Antibody variants against an ADF-H domain protein

The target is an ADF-H domain-containing protein from Chytridiomycetes, possibly a single domain of it: MANNTCDIDNGVLESFKKFRFRKAKSNAALVLKIDPKQLMIVEDETHENVTIDDLASELPDTSPRYIVLSYENKHDDGRVSYPLVGLFYCPDGSSDQSRMLYASAKSYVFQKADISGKIYDLNEAEELTDSWLAERLKGSSTRP

The binder is an antibody Fv, starting as: VH: QITLKESGPTLVKPTQTLTLTCTVSGFSLKRVRIHWIRQPPGKALEWLGVILARGVKQYNAAFMSRLTITKDNSKNQVVLTMNNMDPVDTATYYCARSQGGAKTVDYWGQGTLVTVSS VL: DIQMTQSPSSLSASVGDRVTITCKASQDIRWELAWYQQKPGKAPKLLIYDAFIRHTGVPDRFSGSGYGTDFTFTISSLQPEDIATYFCQQTYKPPWTFGQGTKLEIK

The two are predicted to dock like this:
């Protein structure tokens, strides 16, 4: 039985490198989607200097996305860090076929983005808030 | 029910500034993008620009020196301003929405014909 | 800018006929194309996005196909209510340009 693993566009791989070496003191998000004909993960949009609420406002209601987020995490002690976070956005309005396709490539995408342990699922854009992210990041002891 | 309606002047003189207002109903401007698109008589539709859900604007380079799009989420209004109108700008002007992240418009206003002549 | 060329500019067909409209892009737009229907005096409606996906509530007789530069829109069995102008739009790179439209009439 062949697994239909999606390939990753070379431009996306280059964007992963740029995100790992980003030094800006703000949130940034790389939003990815799948070419449904070629089964290729491609860049959708990149958002620079974006609030989490504004990022959520730009997510579509009927199609999944992968998000690589450089998150400005402000800790209770005043320390600020910028971990890379993987978000698997799979809204209820997506077709079953699309949900299955995106689920099948999830691990590969975030592996290639060099993200482990900080990968979180979303089913609604409204779930994506600073408090939601802070809650999940407290459950991890890893540093960016 | 989702609606968009364009309002503003239907006759403008050359060199004047056009201001059109798109009033929306049945959805929040916080989660959608609003496009302005026009159709000159007998010609193809032309995309003018978009204001994103988060307020960032993107303009067609052909019009960007004359074009401003703004919005007020609380008034459910998006405003197009186009300076230095010329008779070639005569067209039906539409506002249209797309879901965030999408470039495909899912709902359109009925359009308003703007004539530019002396 | 990516130019979109539709053909034909107009056509007449009978109820029950299969109707085909084509749209050609001046460069590769992958799968990122939409089709719209506009009846006289009415707002345009989205029919197809991503070249082949029907928008919610769109009847099965409407379909689309294509990848790259050549795209096809098909009405499998024409109905009287399908009298309209149909146009494509590329959604790959701004400015998001449109075809000039195809006016469909019933004999």
């Amino acid at each position: 039985m062949a697994n239909n693993t999606c390939d990753i566009d070379n431009g996306v791989l280059e964007s992963f490198k740029k995100f790992r070496f980003r030094k800006a003191k703000s949130n940034a998000a790389l939003v990815l989607k799948i070419d449904p004909k070629q089964l290729m993960i491609v860049e959708d949009e990149t958002h620079e200097n974006v609030t989490i609420d504004d990022l959520a406002s730009e997510l579509p209601d009927t199609s999944p996305r992968y998000i690589v987020l450089s998150y400005e995490n402000k800790h209770d002690d005043g320390r600020v860090s910028y971990p890379l976070v993987g978000l698997f956005y799979c809204p209820d309005g997506s077709s079953d076929q699309s949900r299955m396709l995106y689920a099948s490539a999830k691990s590969y995408v975030f592996q290639k983005a060099d993200i482990s342990g900080k990968i979180y699922d979303l089913n609604e854009a409204e779930e994506l808030t600073d408090s939601w992210l802070a809650e999940r990041l407290k459950g991890s002891s890893t540093r960016p | 029910q989702i609606t968009l309606k364009e309002s503003g002047p239907t006759l403008v003189k050359p060199t004047q500034t056009l201001t059109l207002t798109c009033t929306v109903s049945g959805f929040s401007l916080k989660r959608v993008r609003i496009h302005w698109i026009r159709q000159p008589p007998g010609k193809a539709l032309e995309w003018l620009g978009v204001i994103l859900a988060r307020g960032v604007k993107q303009y067609n380079a052909a019009f960007m020196s004359r074009l401003t799009i703004t919005k007020d989420n609380s008034k459910n209004q998006v405003v197009l301003t186009m300076n230095n109108m010329d008779p070639v700008d005569t067209a039906t002007y539409y506002c249209a929405r797309s879901q965030g992240g999408a470039k495909t418009v899912d709902y359109w206003g009925q359009g308003t014909l703007v004539t530019v002549s002396s | 800018d990516i130019q979109m060329t539709q053909s034909p500019s107009s056509l007449s067909a009978s109820v029950g006929d299969r109707v085909t409209i084509t749209c050609k892009a001046s460069q590769d737009i992958r799968w990122e194309l939409a089709w719209y229907q506009q009846k006289p005096g009415k707002a345009p409606k989205l029919l197809i996005y991503d070249a082949f996906i029907r928008h919610t509530g769109v009847p099965d007789r409407f379909s689309g196909s294509g990848y790259g530069t050549d795209f096809t829109f098909t009405i499998s069995s024409l109905q009287p209510e399908d009298i309209a102008t149909y146009f494509c739009q590329q959604t790959y790179k701004p400015p998001w340009t449109f075809g000039q439209g195809t006016k469909l009439e019933i004999k």

The target's site includes an acidic helix bearing Asp54 and Glu58, the following loop around Pro60, and strands bearing Lys33, Glu45, His47 and Arg65. Numbering is sequential along each chain. All structures and outcomes here are computed, not measured. Each mutant is built on the running best, and only improvements carry forward.

How does predicted affinity change with light-chain Y49L?

Prediction: It holds about steady. The framework tyrosine only grazes target Thr62, so little seems lost when leucine makes no lasting contact.

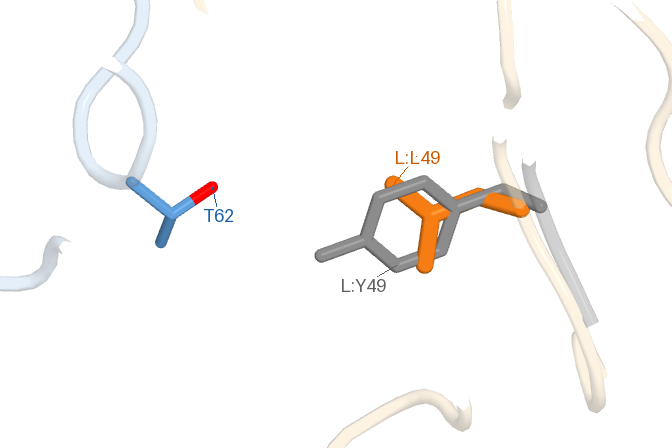
Light-chain Y49L with target Thr62, showing the old side chain in gray, the new in orange and the target in blue. The close-ups each come from a single predicted structure, whose polar contacts are dashed; the text follows the consensus of the predictions, so the two can differ.

How would you describe the impact of heavy-chain A102E on binding?

Prediction: Positive, most likely, and this mutant becomes the running best. Alanine in CDR-H3 has no stable contact, whereas glutamate lies against target Pro60 and forms a salt bridge with target Arg65. Either reach or charge could explain the gain.

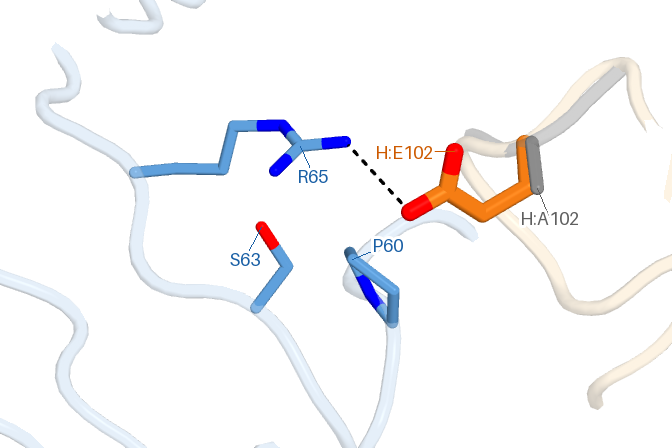
Heavy-chain A102E with target Pro60, Ser63 and Arg65.

Is heavy-chain R33K an upgrade over the running best?

Prediction: No, it's a large downgrade. The CDR-H1 arginine pairs with target Glu45 and Glu58, while lysine keeps only Glu58. Heavy-chain Leu52 and Ala53 also lose their helix contacts. Arginine's broad, forked tip probably spans these acids as lysine's amine cannot.

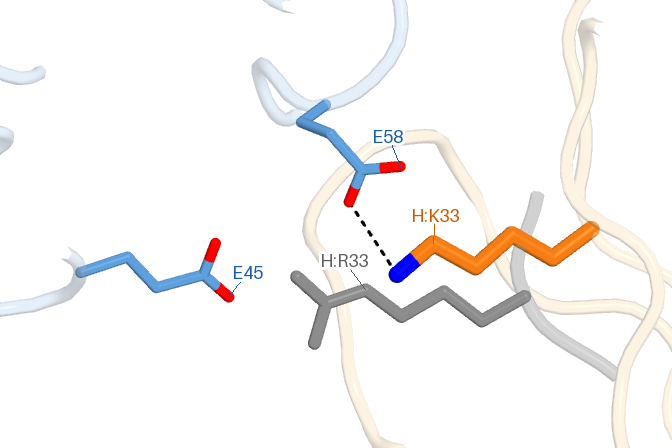
Heavy-chain R33K with target Glu45 and Glu58.

Light-chain R30F: keep or toss?

Prediction: Toss; modelled binding worsens. Arginine in CDR-L1 rests against target Val42, but phenylalanine finds no steady partner. Several CDR-H3 bonds also disappear, including the bridge to target Arg65, and a new hydrogen bond to target Thr62 apparently fails to compensate.

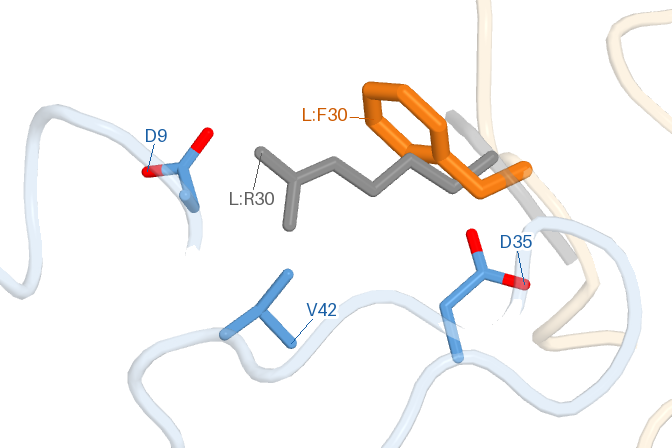
Light-chain R30F with target Asp9, Asp35 and Val42.

Does heavy-chain R31E leave the target bound more firmly than the running best does?

Prediction: No, less firmly in the model. This CDR-H1 arginine forms salt bridges with target Asp61 and Glu126 and hydrogen-bonds to the target's Leu59 backbone. Glutamate merely brushes target Ser57, and the nearby acids probably repel it.

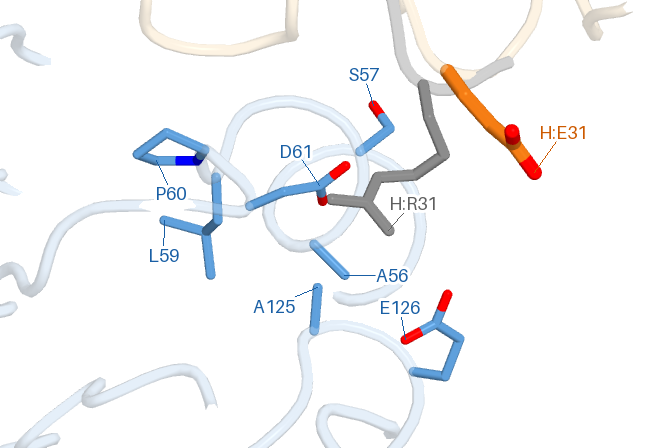
Heavy-chain R31E with target Ser57, Leu59, Asp61 and Glu126.

How does predicted affinity change with heavy-chain L52N and R54K together?

Prediction: It falls sharply. In CDR-H2, asparagine trades leucine's packing against target Glu58 for a hydrogen bond. Lysine gives up arginine's contacts with target His47, Val50 and Glu58, lying along Asp53, Asp54 and Ser57. Backbone bonds from heavy-chain Ala53 and Gly101 to target Glu58 also go. This mutant alone cannot separate the replacements.

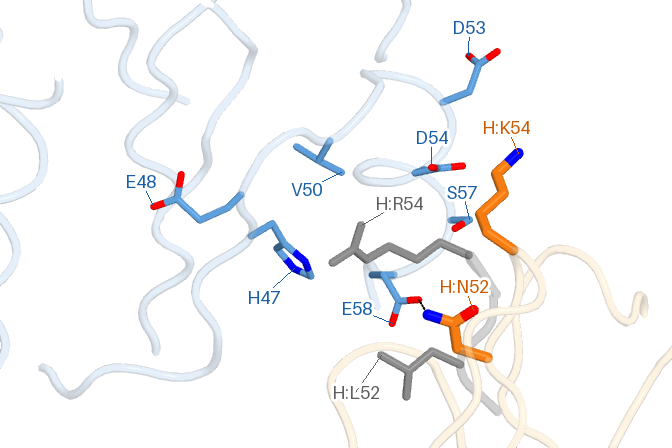
Heavy-chain L52N and R54K with target His47, Val50, Asp53, Asp54, Ser57 and Glu58.

What is the impact on binding of heavy-chain V56K with light-chain F52Y?

Prediction: Negative, most likely. Neither residue at heavy-chain position 56 engages the target steadily. In CDR-L2, phenylalanine covers target Pro36 and Lys37, while tyrosine retains only Lys37. That loss may matter, though either replacement could be responsible.

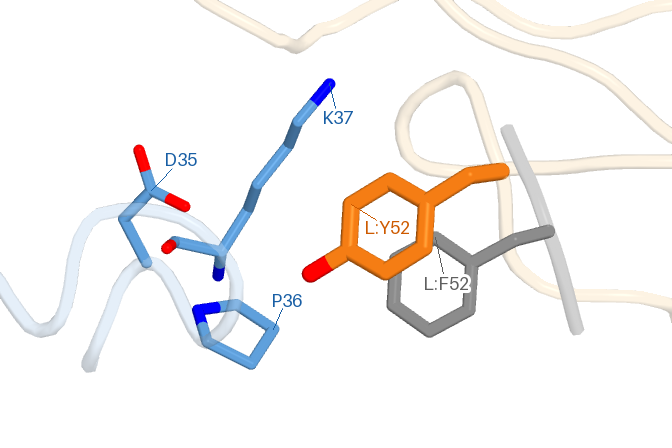
Light-chain F52Y with target Asp35, Pro36 and Lys37.

Is heavy-chain R54K alone an upgrade?

Prediction: No, it's a sideways move. Lysine loses target Val50 but keeps the Asp54 and Glu58 contacts and hydrogen-bonds to His47. The earlier sharp fall therefore seems due to heavy-chain L52N or to the combination.

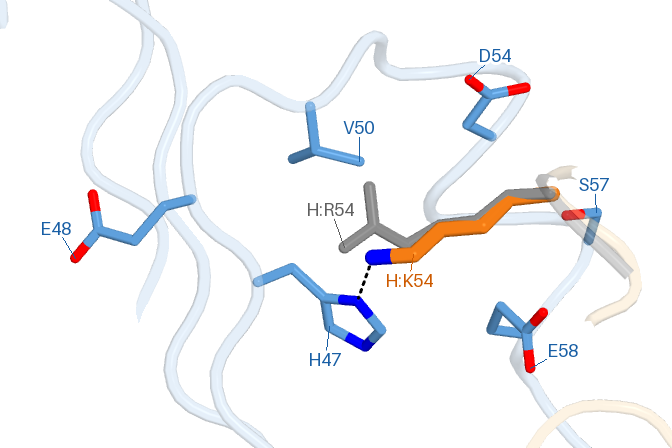
Heavy-chain R54K with target His47, Val50, Asp54 and Glu58.

Heavy-chain E102L: keep or toss?

Prediction: Either; computed binding is about the same, so glutamate stays. Leucine drops the bridge to target Arg65 yet still meets target Pro60. Filling the space beside that proline may count for more than charge.

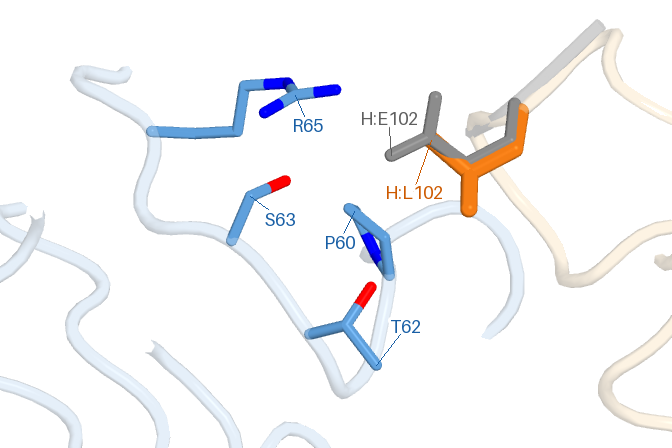
Heavy-chain E102L with target Pro60, Thr62, Ser63 and Arg65.

Would heavy-chain R33Y hold the target more firmly?

Prediction: No, a looser hold is expected. Tyrosine touches and hydrogen-bonds to target Glu58, but the salt bridges to Glu45 and Glu58 vanish, along with some CDR-H2 contacts. Taken with lysine, this suggests that arginine's shape matters as well as its charge.

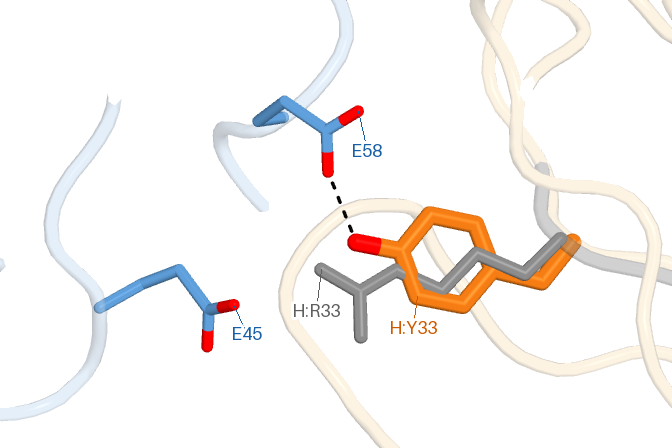
Heavy-chain R33Y with target Glu45 and Glu58.

What happens to predicted affinity with heavy-chain R54M?

Prediction: It rises, giving a new running best. Methionine still lies against target His47, Asp54 and Glu58, though without the Val50 contact or the backbone bond to Glu58. Heavy-chain Gln99 gains contacts with target Pro60 and Thr62. Despite the nearby acids, flexible packing appears more useful here than positive charge.

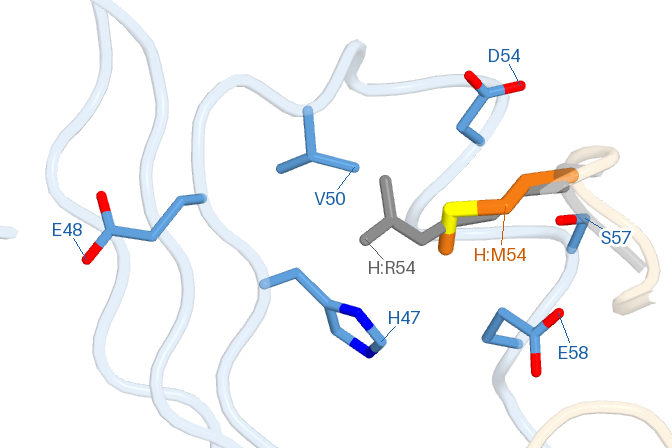
Heavy-chain R54M with target His47, Val50, Asp54 and Glu58.

How do heavy-chain K30T and M54H together affect binding?

Prediction: Negatively, most likely. Position 30 in CDR-H1 only skims target Ser57 either way. Histidine keeps target Asp54 and Glu58 but loses His47, perhaps because a ring adapts less readily than methionine. Neither replacement is tested alone.

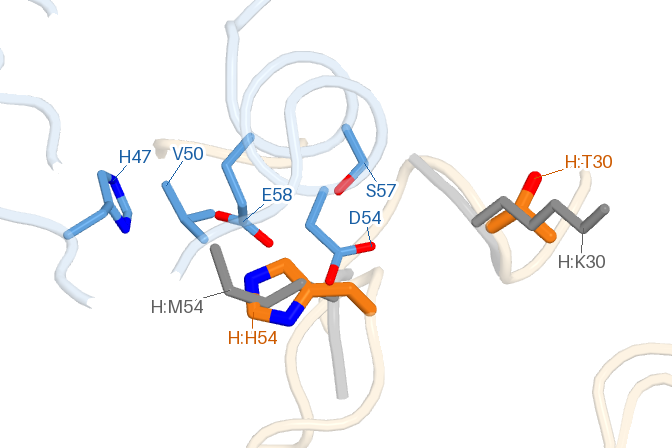
Heavy-chain K30T and M54H with target His47, Asp54, Ser57 and Glu58.

Is heavy-chain T104W an upgrade over the running best?

Prediction: No, it's about level. The CDR-H3 threonine has no lasting contact, and even tryptophan only just reaches target Thr62, so its bulk seems largely unused.

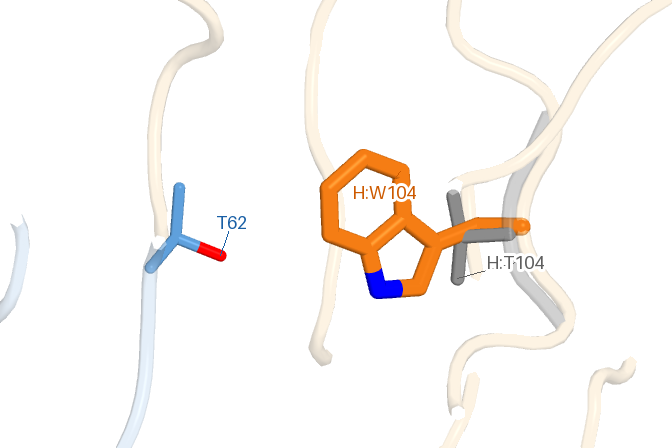
Heavy-chain T104W with target Thr62.

Heavy-chain A53H: keep or toss?

Prediction: Toss; modelled binding is far worse. The CDR-H2 alanine sits against target Ser57 while its backbone bonds to Glu58. Histidine adds a hydrogen bond to that serine but loses the backbone bond, and heavy-chain Met54 and Gln99 shed contacts. The ring probably crowds a close-fitting loop.

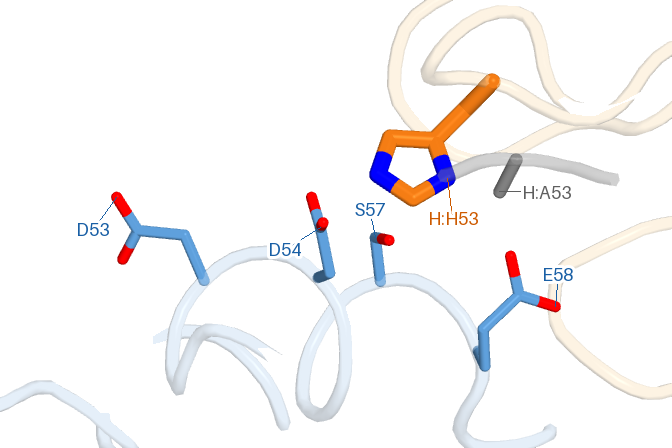
Heavy-chain A53H with target Asp53, Asp54, Ser57 and Glu58.

Does heavy-chain L52V leave the target more firmly bound?

Prediction: No, the computed grip is weaker. Valine, like leucine, touches target Glu58, but heavy-chain Met54 loses target His47. The shorter side chain may seat CDR-H2 differently.

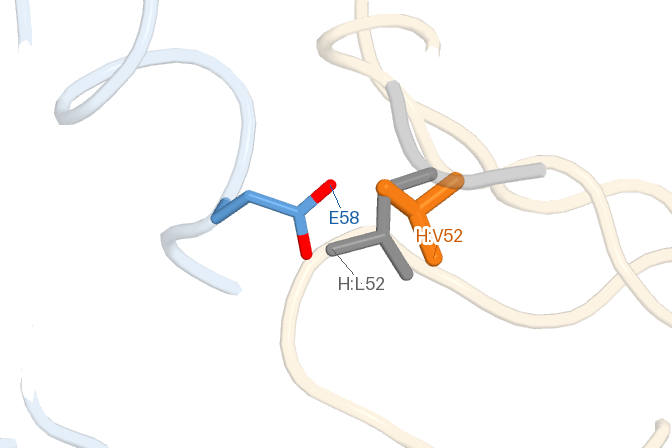
Heavy-chain L52V with target Glu58.

How does predicted affinity respond to heavy-chain G101Y with light-chain F52R?

Prediction: It stays about the same. The CDR-H3 glycine offers only backbone bonds to target Glu58 and Arg65, while tyrosine adds broad contact, including target Val31, His47 and Leu55. However, the light-chain arginine loses target Lys37 and scarcely reaches Pro36, and heavy-chain Glu102 loses its salt bridge. Gains and losses may cancel.

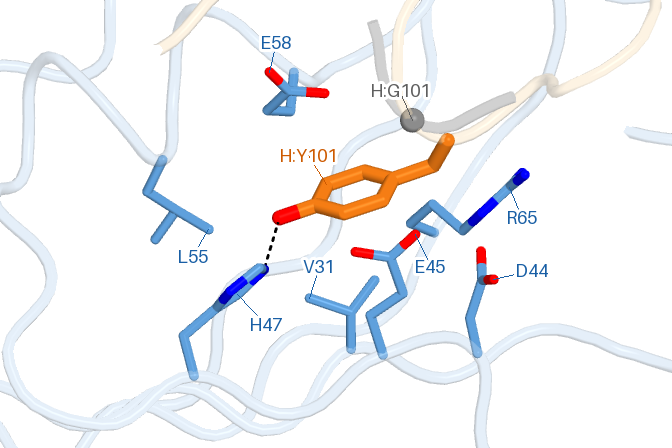
Heavy-chain G101Y with target Val31, Glu45, His47, Leu55, Glu58 and Arg65.

How would you describe the impact of heavy-chain V32N with light-chain W96Y on binding?

Prediction: Positive, most likely, and both carry forward. Neither position, in CDR-H1 and CDR-L3 respectively, contacts the target steadily before or after. Elsewhere, heavy-chain Met54 gains a backbone bond to target Glu58, and heavy-chain Lys103 settles against target Glu45. The effect seems indirect, and the contacts do not reveal which replacement causes it.

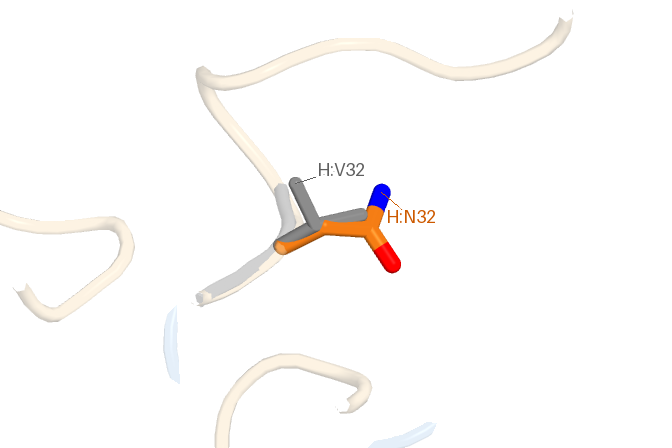
Heavy-chain V32N, with no target residue near enough to draw.

The best design overall carries heavy-chain V32N, R54M and A102E with light-chain W96Y. It ranks far above the start, and its interface is predicted with confidence.

Its sequence is: VH: QITLKESGPTLVKPTQTLTLTCTVSGFSLKRNRIHWIRQPPGKALEWLGVILAMGVKQYNAAFMSRLTITKDNSKNQVVLTMNNMDPVDTATYYCARSQGGEKTVDYWGQGTLVTVSS VL: DIQMTQSPSSLSASVGDRVTITCKASQDIRWELAWYQQKPGKAPKLLIYDAFIRHTGVPDRFSGSGYGTDFTFTISSLQPEDIATYFCQQTYKPPYTFGQGTKLEIK

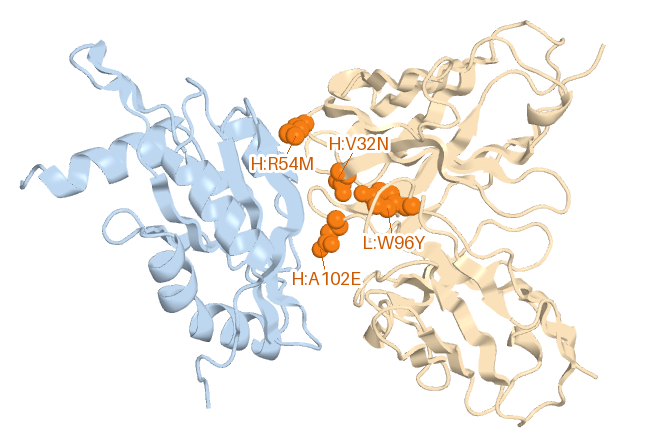
The final complex, with the target pale blue, the binder pale orange and side chains that differ from the start as orange spheres.

What does this target want from a binder?

The predictions favor arginines at heavy-chain positions 31 and 33, the former facing target Asp61 and Glu126, the latter spanning target Glu45 and Glu58. Along the helix they favor heavy-chain Leu52, a small Ala53 and a flexible Met54, with the loop's backbone bonded to target Glu58. Heavy-chain position 102 does better with enough length to reach target Pro60, whether glutamate or leucine. Light-chain Arg30 and Phe52 appear worth retaining against target Val42, Pro36 and Lys37. Heavy-chain Lys103 and light-chain Glu32 supply further salt bridges, and light-chain Trp31 and Tyr67 aromatic packing, though no mutant tests them.

The predictions argue most strongly against lysine at heavy-chain position 33, histidine at 53, and heavy-chain L52N paired with R54K. They also disfavor an acid at heavy-chain position 31, tyrosine at 33 and valine at 52, as well as phenylalanine at light-chain position 30.